# A nanobody against a winged helix-turn-helix regulator

The surface covered by this nanobody ran from an arginine-rich helical face across a pair of strands and the loop joining them. It belonged to a winged helix-turn-helix transcriptional regulator from Hyphomicrobiales, possibly a single domain of the protein. All structures and binding outcomes here were computed, and none came from an assay.

Target sequence: MDCVFKAISDPTRRHLLEQLRASAMTVNQMADHLPISRPAVSQHLRALREAQLVTVQNSGTRRVYMFNDAGFRHLQAWIETFSLRQDPGGGTEPVR

Starting nanobody: EVQLVESGGGLVQAGGSLRLSCVASGIILGDYDIAWYRQPPGNERDWVATIDGGITEYADSVKGRFTVSRDNAKNTLYLQMNSLEPEDTATYYCWDFDNRIWGQGTLVTVSS

In silico complex, binder last:
């Protein structure tokens, strides 16, 4: 949990997640649209990888990063404990 | 200028071991994603192993036999190759994904 919170607390890392949610990308592709160095992008990606929000695959000589929602599973469950949804007492049921 | 220089290749008997070195200049090795690739005779270059921060990754064909490591003080990447097989015969290269730079390669020949 704390790893995920730290990972997404940075505006640059949230932006990277949004880019990777839209499509798989290399470090160079991500860095082309940011005012930070390629090594800085790589450091952000390592933090996201540790939080299980990003995975990476080697495709030929390219290293391609992808969004991974596994890191959000625990956070999603925790957020749901704050839901104001009520159990149906007057005849409504959560659907299936 | 970014340069990668491989060394440590040679002739080795099947079942033997060899350690390759890749010395980097012009970059701090730990800040970049660097990998080992190999090119068997008459074939394309294939990925072998990557070290990314503290995370290591291996091609299925070398898992359990090869170990990638890094010495930041010497700015050097290593590939420890154990239980070598004739199919491991290749020129081995370092690859920098970010700068798109190859080393010159070091030849490993594994005889049966």
């Amino acid at each position: 949990m704390d790893c995920v919170f730290k990972a997404i607390s940075d505006p640059t890392r949230r932006h990277l997640l949004e880019q990777l949610r839209a499509s798989a990308m290399t470090v160079n592709q991500m860095a082309d649209h940011l005012p930070i160095s390629r090594p800085a992008v790589s450091q952000h990606l390592r933090a996201l990888r540790e939080a299980q929000l990003v995975t990476v695959q080697n495709s030929g000589t390219r290293r391609v990063y992808m969004f991974n929602d596994a890191g959000f599973r625990h956070l999603q469950a925790w957020i749901e404990t704050f839901s104001l949804r009520q159990d149906p007492g007057g005849g409504t049921e959560p659907v299936r | 200028e970014v340069q990668l220089v491989e060394s440590g290749g040679g002739l080795v008997q099947a079942g033997g071991s060899l350690r390759l070195s890749c010395v980097a200049s012009g970059i701090i090795l730990g800040d970049y994603d660097i990998a080992w690739y190999r090119q068997p005779p008459g074939n394309e270059r294939d990925w072998v192993a990557t070290i990314d921060g503290g995370i290591t990754e291996y091609a299925d064909s070398v898992k359990g036999r090869f170990t990638v490591s890094r010495d930041n003080a010497k700015n050097t990447l290593y590939l420890q190759m154990n239980s070598l097989e004739p199919e491991d015969t290749a020129t081995y290269y370092c690859w920098d994904f970010d700068n798109r730079i190859w080393g010159q390669g070091t030849l490993v020949t594994v005889s049966s």

Residues are numbered sequentially along each chain, not by an antibody scheme. A script chose the swaps, and each trial was compared with the parent, meaning the best design up to that point.

## The helical face and its flanks

Trial 1 combined G30K in CDR1 with E57N in CDR2. The backbone of G30 had hydrogen-bonded to target R46, and E57 had formed salt bridges with target R49 and R63. The pair weakened predicted affinity and was dropped. No reliable bound arrangement emerged. Adding a positive charge and removing a negative one probably suited these arginines poorly, though neither swap could be blamed individually.

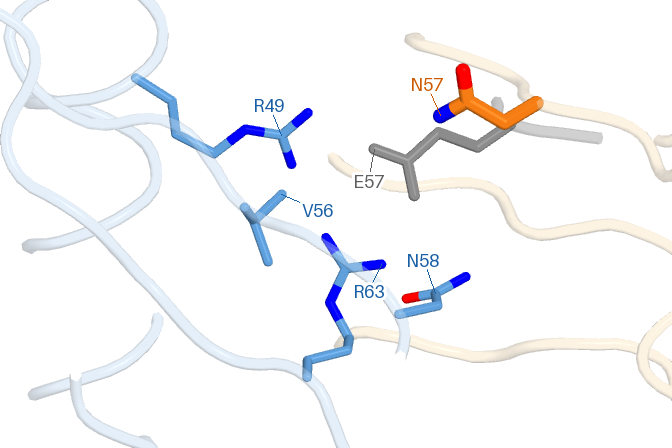
E57N near target R49 and R63, with the old side chain gray, the new one orange and target residues blue. Dashes in these pictures mark polar contacts in a single prediction; the text goes by what most predictions agree on, which may be fewer bonds.

Trial 2 paired I55W in CDR2 with D98Y in CDR3. I55 had rested against target R49, while D98 had made a backbone hydrogen bond to target N28. For this variant, the interface was predicted to bind far better, and it became the parent.

W55 spread across target R46, R49 and E50. Y98 kept the N28 bond, packed against V27 and R38, and added hydrogen bonds to R38 through its backbone and to S42. Nearby, binder N99 gained a bond to target R38, and binder D52 replaced D33 as the partner of target Y65. Broad rings can cover the long hydrocarbon stems of arginines, which may explain the gain, but the share due to each swap was unknown.

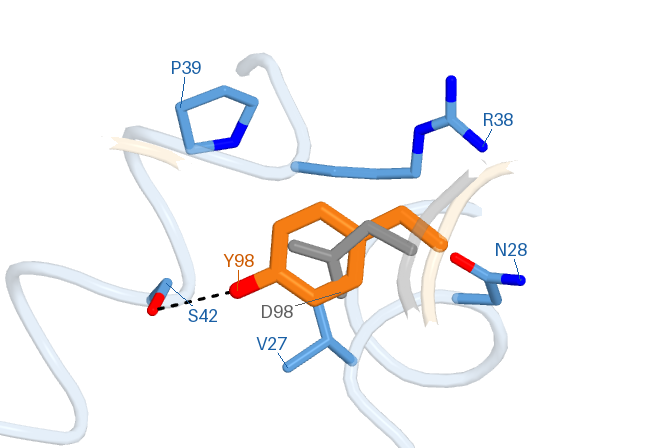
D98Y beside target V27, N28, R38 and S42.

Trial 3 made Y98F, removing the hydroxyl from the ring that lay on target V27 and R38 and bonded to S42. It outperformed the parent in predicted binding and was carried forward. F98 retained the backbone bonds and packing and also pressed against target P39 and S42, while binder D33 picked up a hydrogen bond to S42. The site apparently favored a plain nonpolar ring, leaving the serine to another partner.

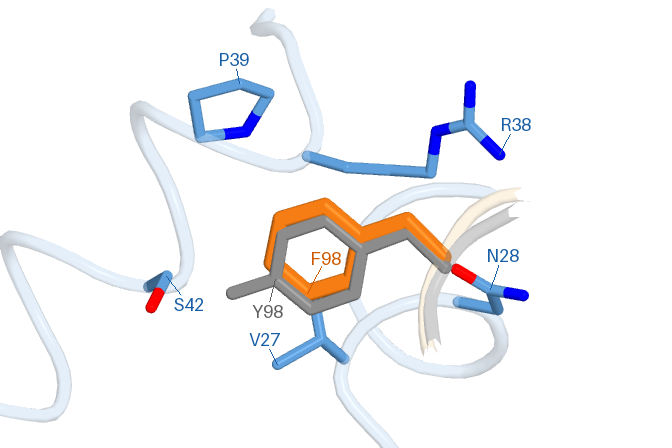
Y98F among target V27, R38, P39 and S42.

## Around R46, R49 and R63

Trial 4 brought together T50S and E57Y in CDR2. T50 had only grazed target N58 and R63, whereas E57 was paired with R49 and R63. Following these swaps, the binder was expected to bind much less tightly, and the parent stayed. The complex could not be modelled with confidence. Tyrosine lacks the charge for those salt bridges, a plausible cause, although T50S may have contributed.

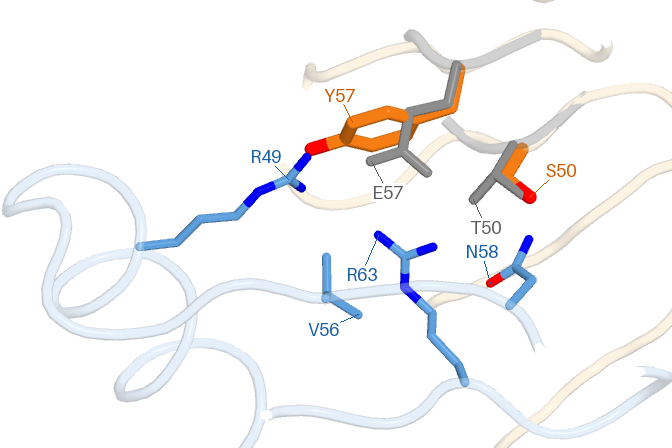
E57Y and T50S, laid onto the parent's pose, near target R49, N58 and R63.

Trial 5 tested D33N alone in CDR1, where the aspartate had a hydrogen bond to target S42 and a salt bridge to R46. After the swap, the modelled binder likely bound far more loosely, and it was discarded. It had no dependable placement to inspect. Asparagine is about the same size but neutral, suggesting that charge or the pattern of hydrogen-bond acceptors mattered here.

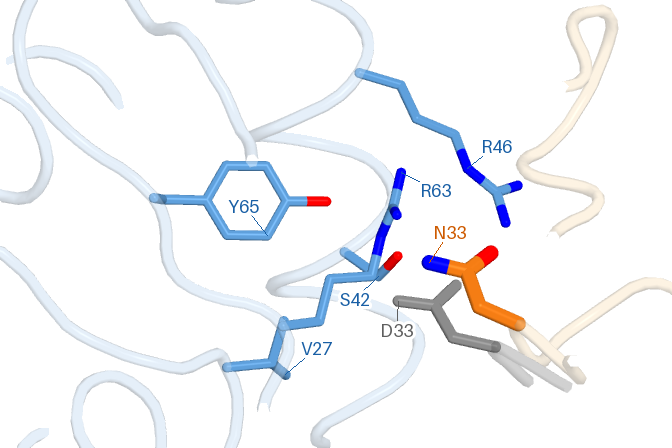
D33N, laid onto the parent's pose, near target S42 and R46.

Trial 6 joined E57G to R100F in CDR3. E57 had bridged target R49 and R63, and R100 had lightly brushed N28, T61 and R62. These swaps sharply weakened predicted affinity and were not kept. The binding geometry was left uncertain. Losing the glutamate seemed the likelier cause, given how little R100 touched, but the new ring was not tested separately.

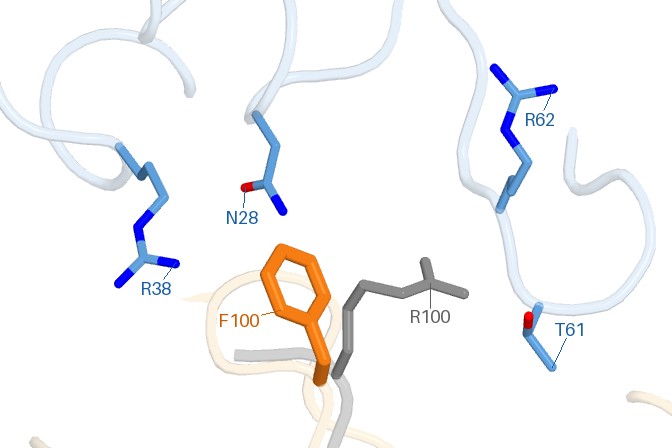
R100F, laid onto the parent's pose, near target N28, T61 and R62.

## The CDR3 margin

Trial 7 made R100K, keeping a positive charge at the position that skimmed target N28, T61 and R62. For this variant, the computed interface bound about the same, so the parent retained arginine. K100 made only glancing contact with N28, consistent with a peripheral position.

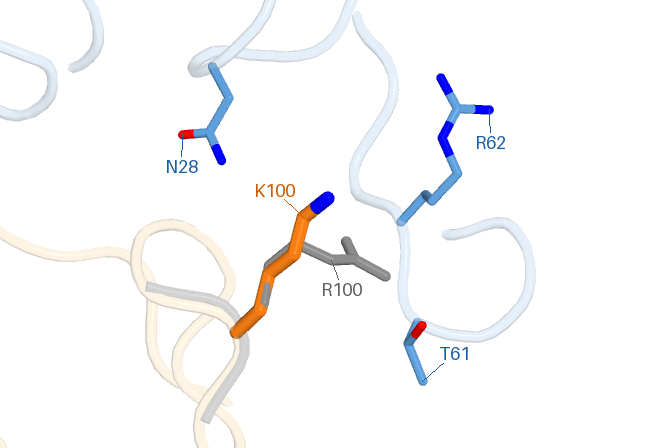
R100K near target N28, T61 and R62.

## CDR1 and CDR2 along the helix

Trial 8 combined Y32F and D33S in CDR1. Y32 had leaned on target P39, and D33 had engaged S42 and R46. The variant underperformed the parent in predicted binding and was set aside.

F32 stayed on P39 and added a backbone bond to R46, while S33 hydrogen-bonded to R63 in place of the aspartate's partners. Binder D52 lost its salt bridge to target R49, and binder F98 lost its packing on P39. Weaker charge pairing may have been responsible. The drop was smaller than with D33N, however, so charge was probably only part of the explanation.

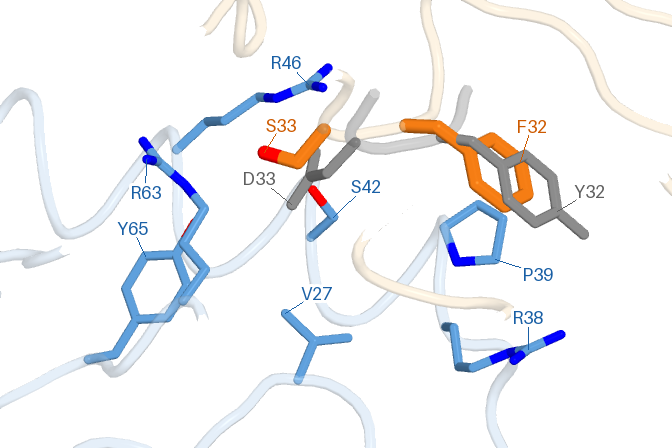
D33S and Y32F near target P39, S42, R46 and R63.

Trial 9 changed only E57, the partner of target R49 and R63, through E57T. Following this swap, the binder was predicted to hold the target much less tightly, and the parent stood. T57 made no lasting target contact, and new packing of binder T50 against R63 evidently did not compensate. This isolated swap suggested that the position needed a charged side chain able to reach the arginines.

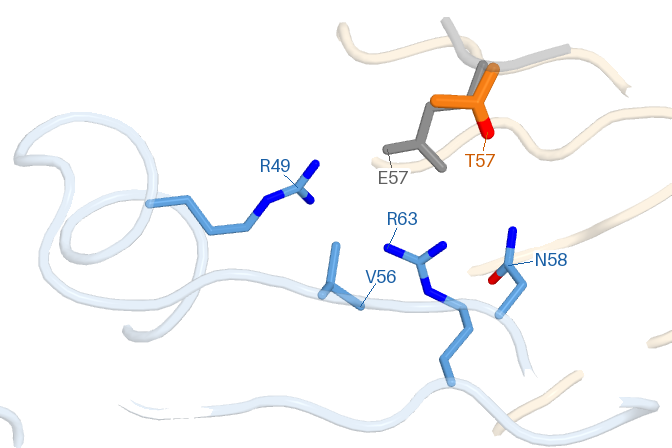
E57T near target R49 and R63.

## The V27 to S42 patch

Trial 10 enlarged the CDR3 ring with F98W. F98 had packed against target V27, R38, P39 and S42, with backbone bonds to N28 and R38. After the swap, the modelled binder likely bound much as before, and phenylalanine was retained.

W98 preserved all those contacts, so the patch appeared to have room for it. Yet binder Y32 left target P39, and binder D33 lost its links to S42 and R46. The contacts did not explain why this carried no clear cost, and D33's value may not rest on those links alone.

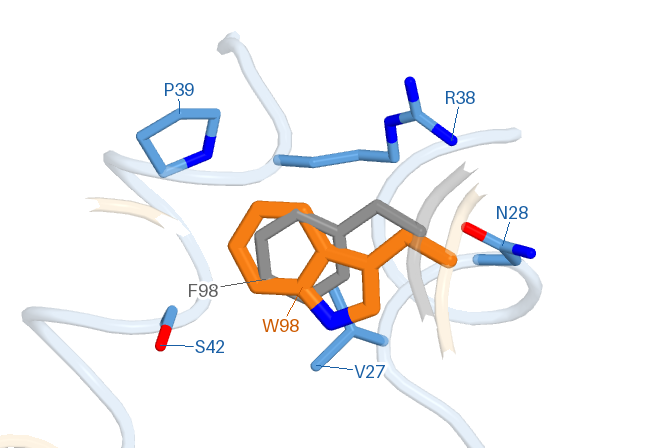
F98W against target V27, R38, P39 and S42.

Trial 11 paired Y32M in CDR1 with G53N in CDR2. Y32 had packed against target P39, and G53 had scarcely met R46. The swaps greatly weakened predicted affinity and were dropped.

M32 only brushed P39. N53 packed against R46, bonded to it through its own backbone, and hydrogen-bonded to the backbone of S42. Meanwhile, binder D33 and D52 both lost their salt bridges to R46, and D33 lost its S42 bond. The asparagine may have displaced better partners, though the missing ring at position 32 could also have mattered.

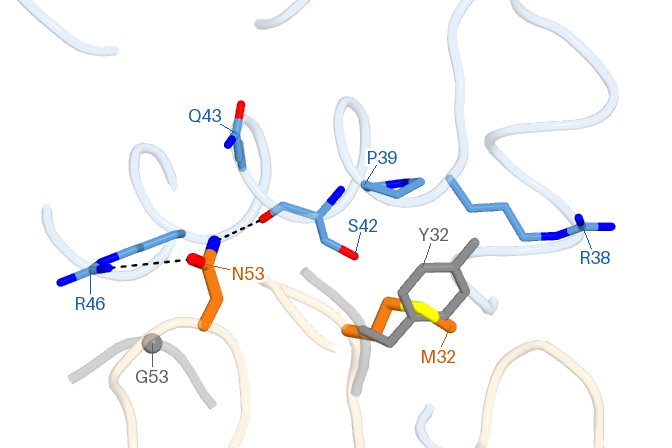
G53N and Y32M near target P39, S42 and R46.

## The arginine cluster

Trial 12 combined E57S and R100G, shortening the residue paired with target R49 and R63 and the one skimming N28, T61 and R62. For this variant, the interface was computed to bind far worse, and it was not kept. Neither new residue held a steady target contact, although binder D52 gained packing against R46. The result fitted the loss seen with E57T, without isolating either swap.

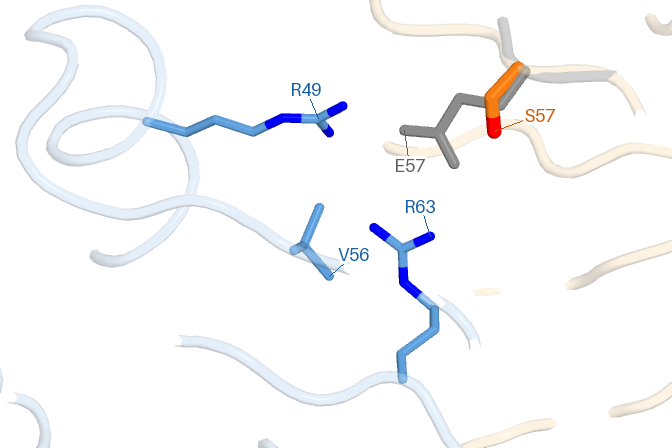
E57S near target R49 and R63.

Trial 13 made D33Q and E57D. D33 had engaged target S42 and R46, and E57 had reached R49 and R63. The variant fell far below the parent in predicted binding and was discarded. No trustworthy complex was obtained. Aspartate preserves charge but is a carbon shorter, so reach may have mattered at position 57, but the change at position 33 could have sufficed alone.

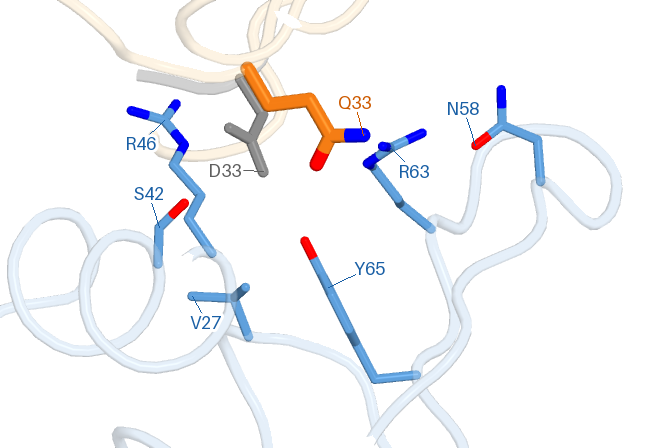
D33Q, laid onto the parent's pose, near target S42, R46 and R63.

Trial 14 coupled D52P with E57D in CDR2. D52 had formed salt bridges with target R46, R49 and R63, packed against R63 and hydrogen-bonded to Y65. E57 had shared R49 and R63. Following these swaps, the binder was expected to bind much less tightly, and the parent remained. Its position on the target was unresolved. Proline removes the charge and constrains the backbone, either of which could have hurt, so the effect of E57D again stayed unclear.

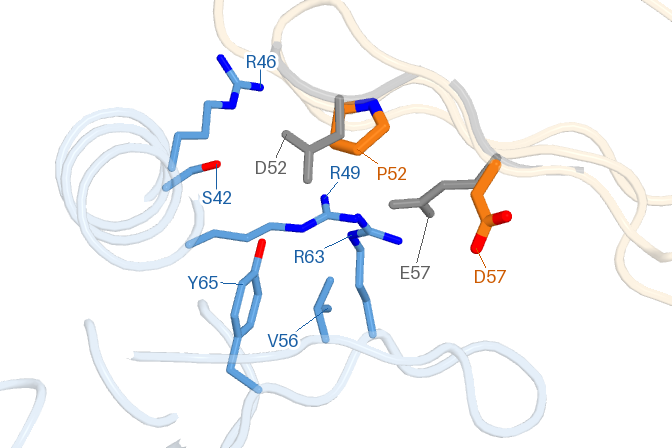
D52P and E57D, laid onto the parent's pose, near target R46, R49, R63 and Y65.

## The loop at T61

Trial 15 tested W95H in CDR3. The tryptophan had packed against target T61 and hydrogen-bonded to its backbone. After the swap, the modelled binder likely bound far more loosely, and it was dropped. No convincing docking was found. Histidine can donate a hydrogen bond, but its smaller, more polar ring probably could not match tryptophan's reach and packing.

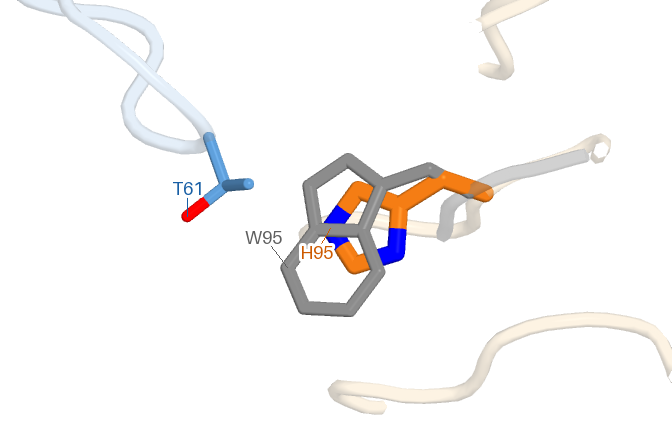
W95H, laid onto the parent's pose, beside target T61.

## P39 and the helical face

Trial 16 combined D31S in CDR1 with F98P in CDR3. D31 had rested on target P39, and F98 had covered V27, R38, P39 and S42 while its backbone bonded to N28 and R38. The pair severely weakened predicted affinity and was not kept. The bound arrangement was too uncertain to read. Proline lacks both an aromatic ring and a backbone NH, making it the likelier cause, though D31S was never tried alone.

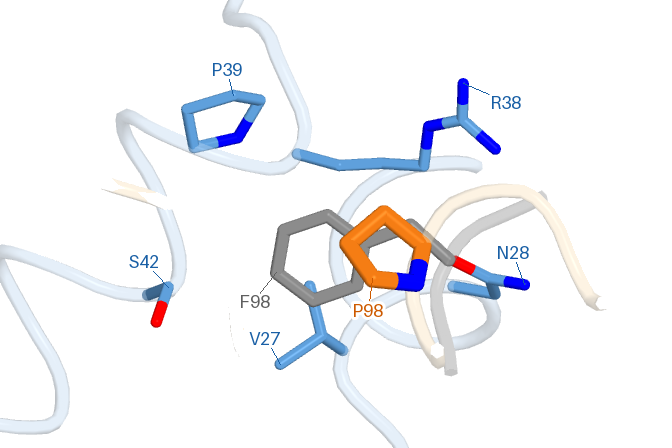
F98P, laid onto the parent's pose, near target V27, N28, R38 and P39.

Trial 17 made D52W alone, replacing the aspartate that engaged target R46, R49, R63 and Y65. For this variant, the interface was predicted to bind far worse, leaving the parent in place. It yielded no credible complex. A bulky neutral ring probably both crowded the site and left the arginines without their central counter-charge.

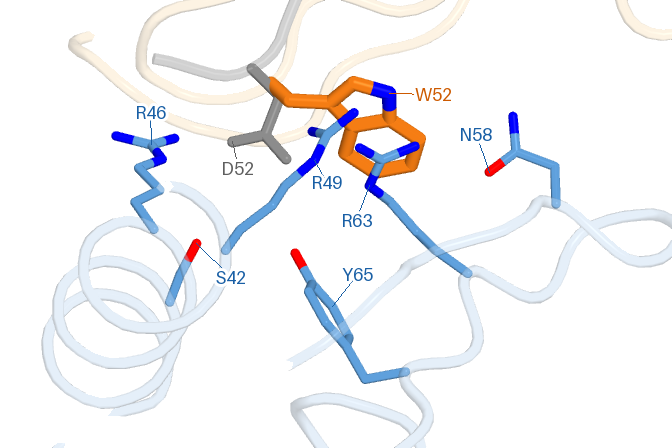
D52W, laid onto the parent's pose, near target R46, R49, R63 and Y65.

## The resulting design

The best design came from trial 3 and differed from the start by I55W and D98F. It had a confidently modelled interface and was predicted to bind far better than the starting nanobody.

Final nanobody: EVQLVESGGGLVQAGGSLRLSCVASGIILGDYDIAWYRQPPGNERDWVATIDGGWTEYADSVKGRFTVSRDNAKNTLYLQMNSLEPEDTATYYCWDFFNRIWGQGTLVTVSS

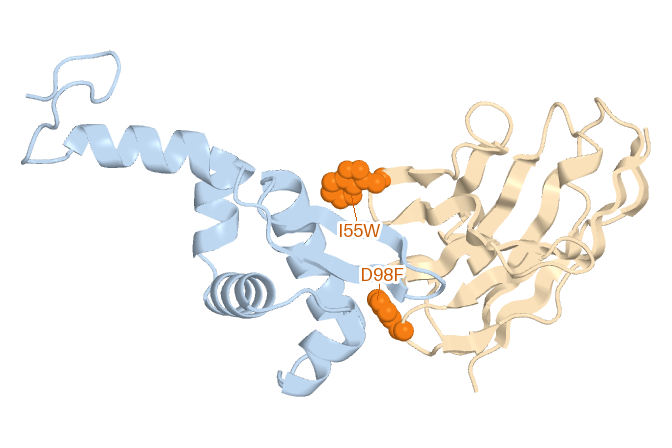
The whole final complex, with the target pale blue, the binder pale orange and side chains that differ from the start as orange spheres.

## What this target wants

The predictions favored acidic side chains facing target R46, R49 and R63, supplied by binder D33, D52 and E57. A lone neutral swap at any of these positions was very costly. Glutamate was the only supported choice at 57, although aspartate was never tested there alone.

They also favored aromatic packing around this charged center. At binder position 98, over target V27, R38, P39 and S42, phenylalanine beat tyrosine and was about level with tryptophan. W55 covered target R46, R49 and E50, but its benefit was never isolated. At target T61, binder W95 was strongly preferred to histidine, with Y37, W47, F97 and W102 lining the same loop and strands. Peripheral position 100 accepted lysine as well as arginine.

The predictions argued chiefly against neutralizing the acids or shrinking W95. On the less certain evidence of paired swaps, they also disfavored proline at 52 or 98, crowding target R46 from position 53, and giving up the ring at 32.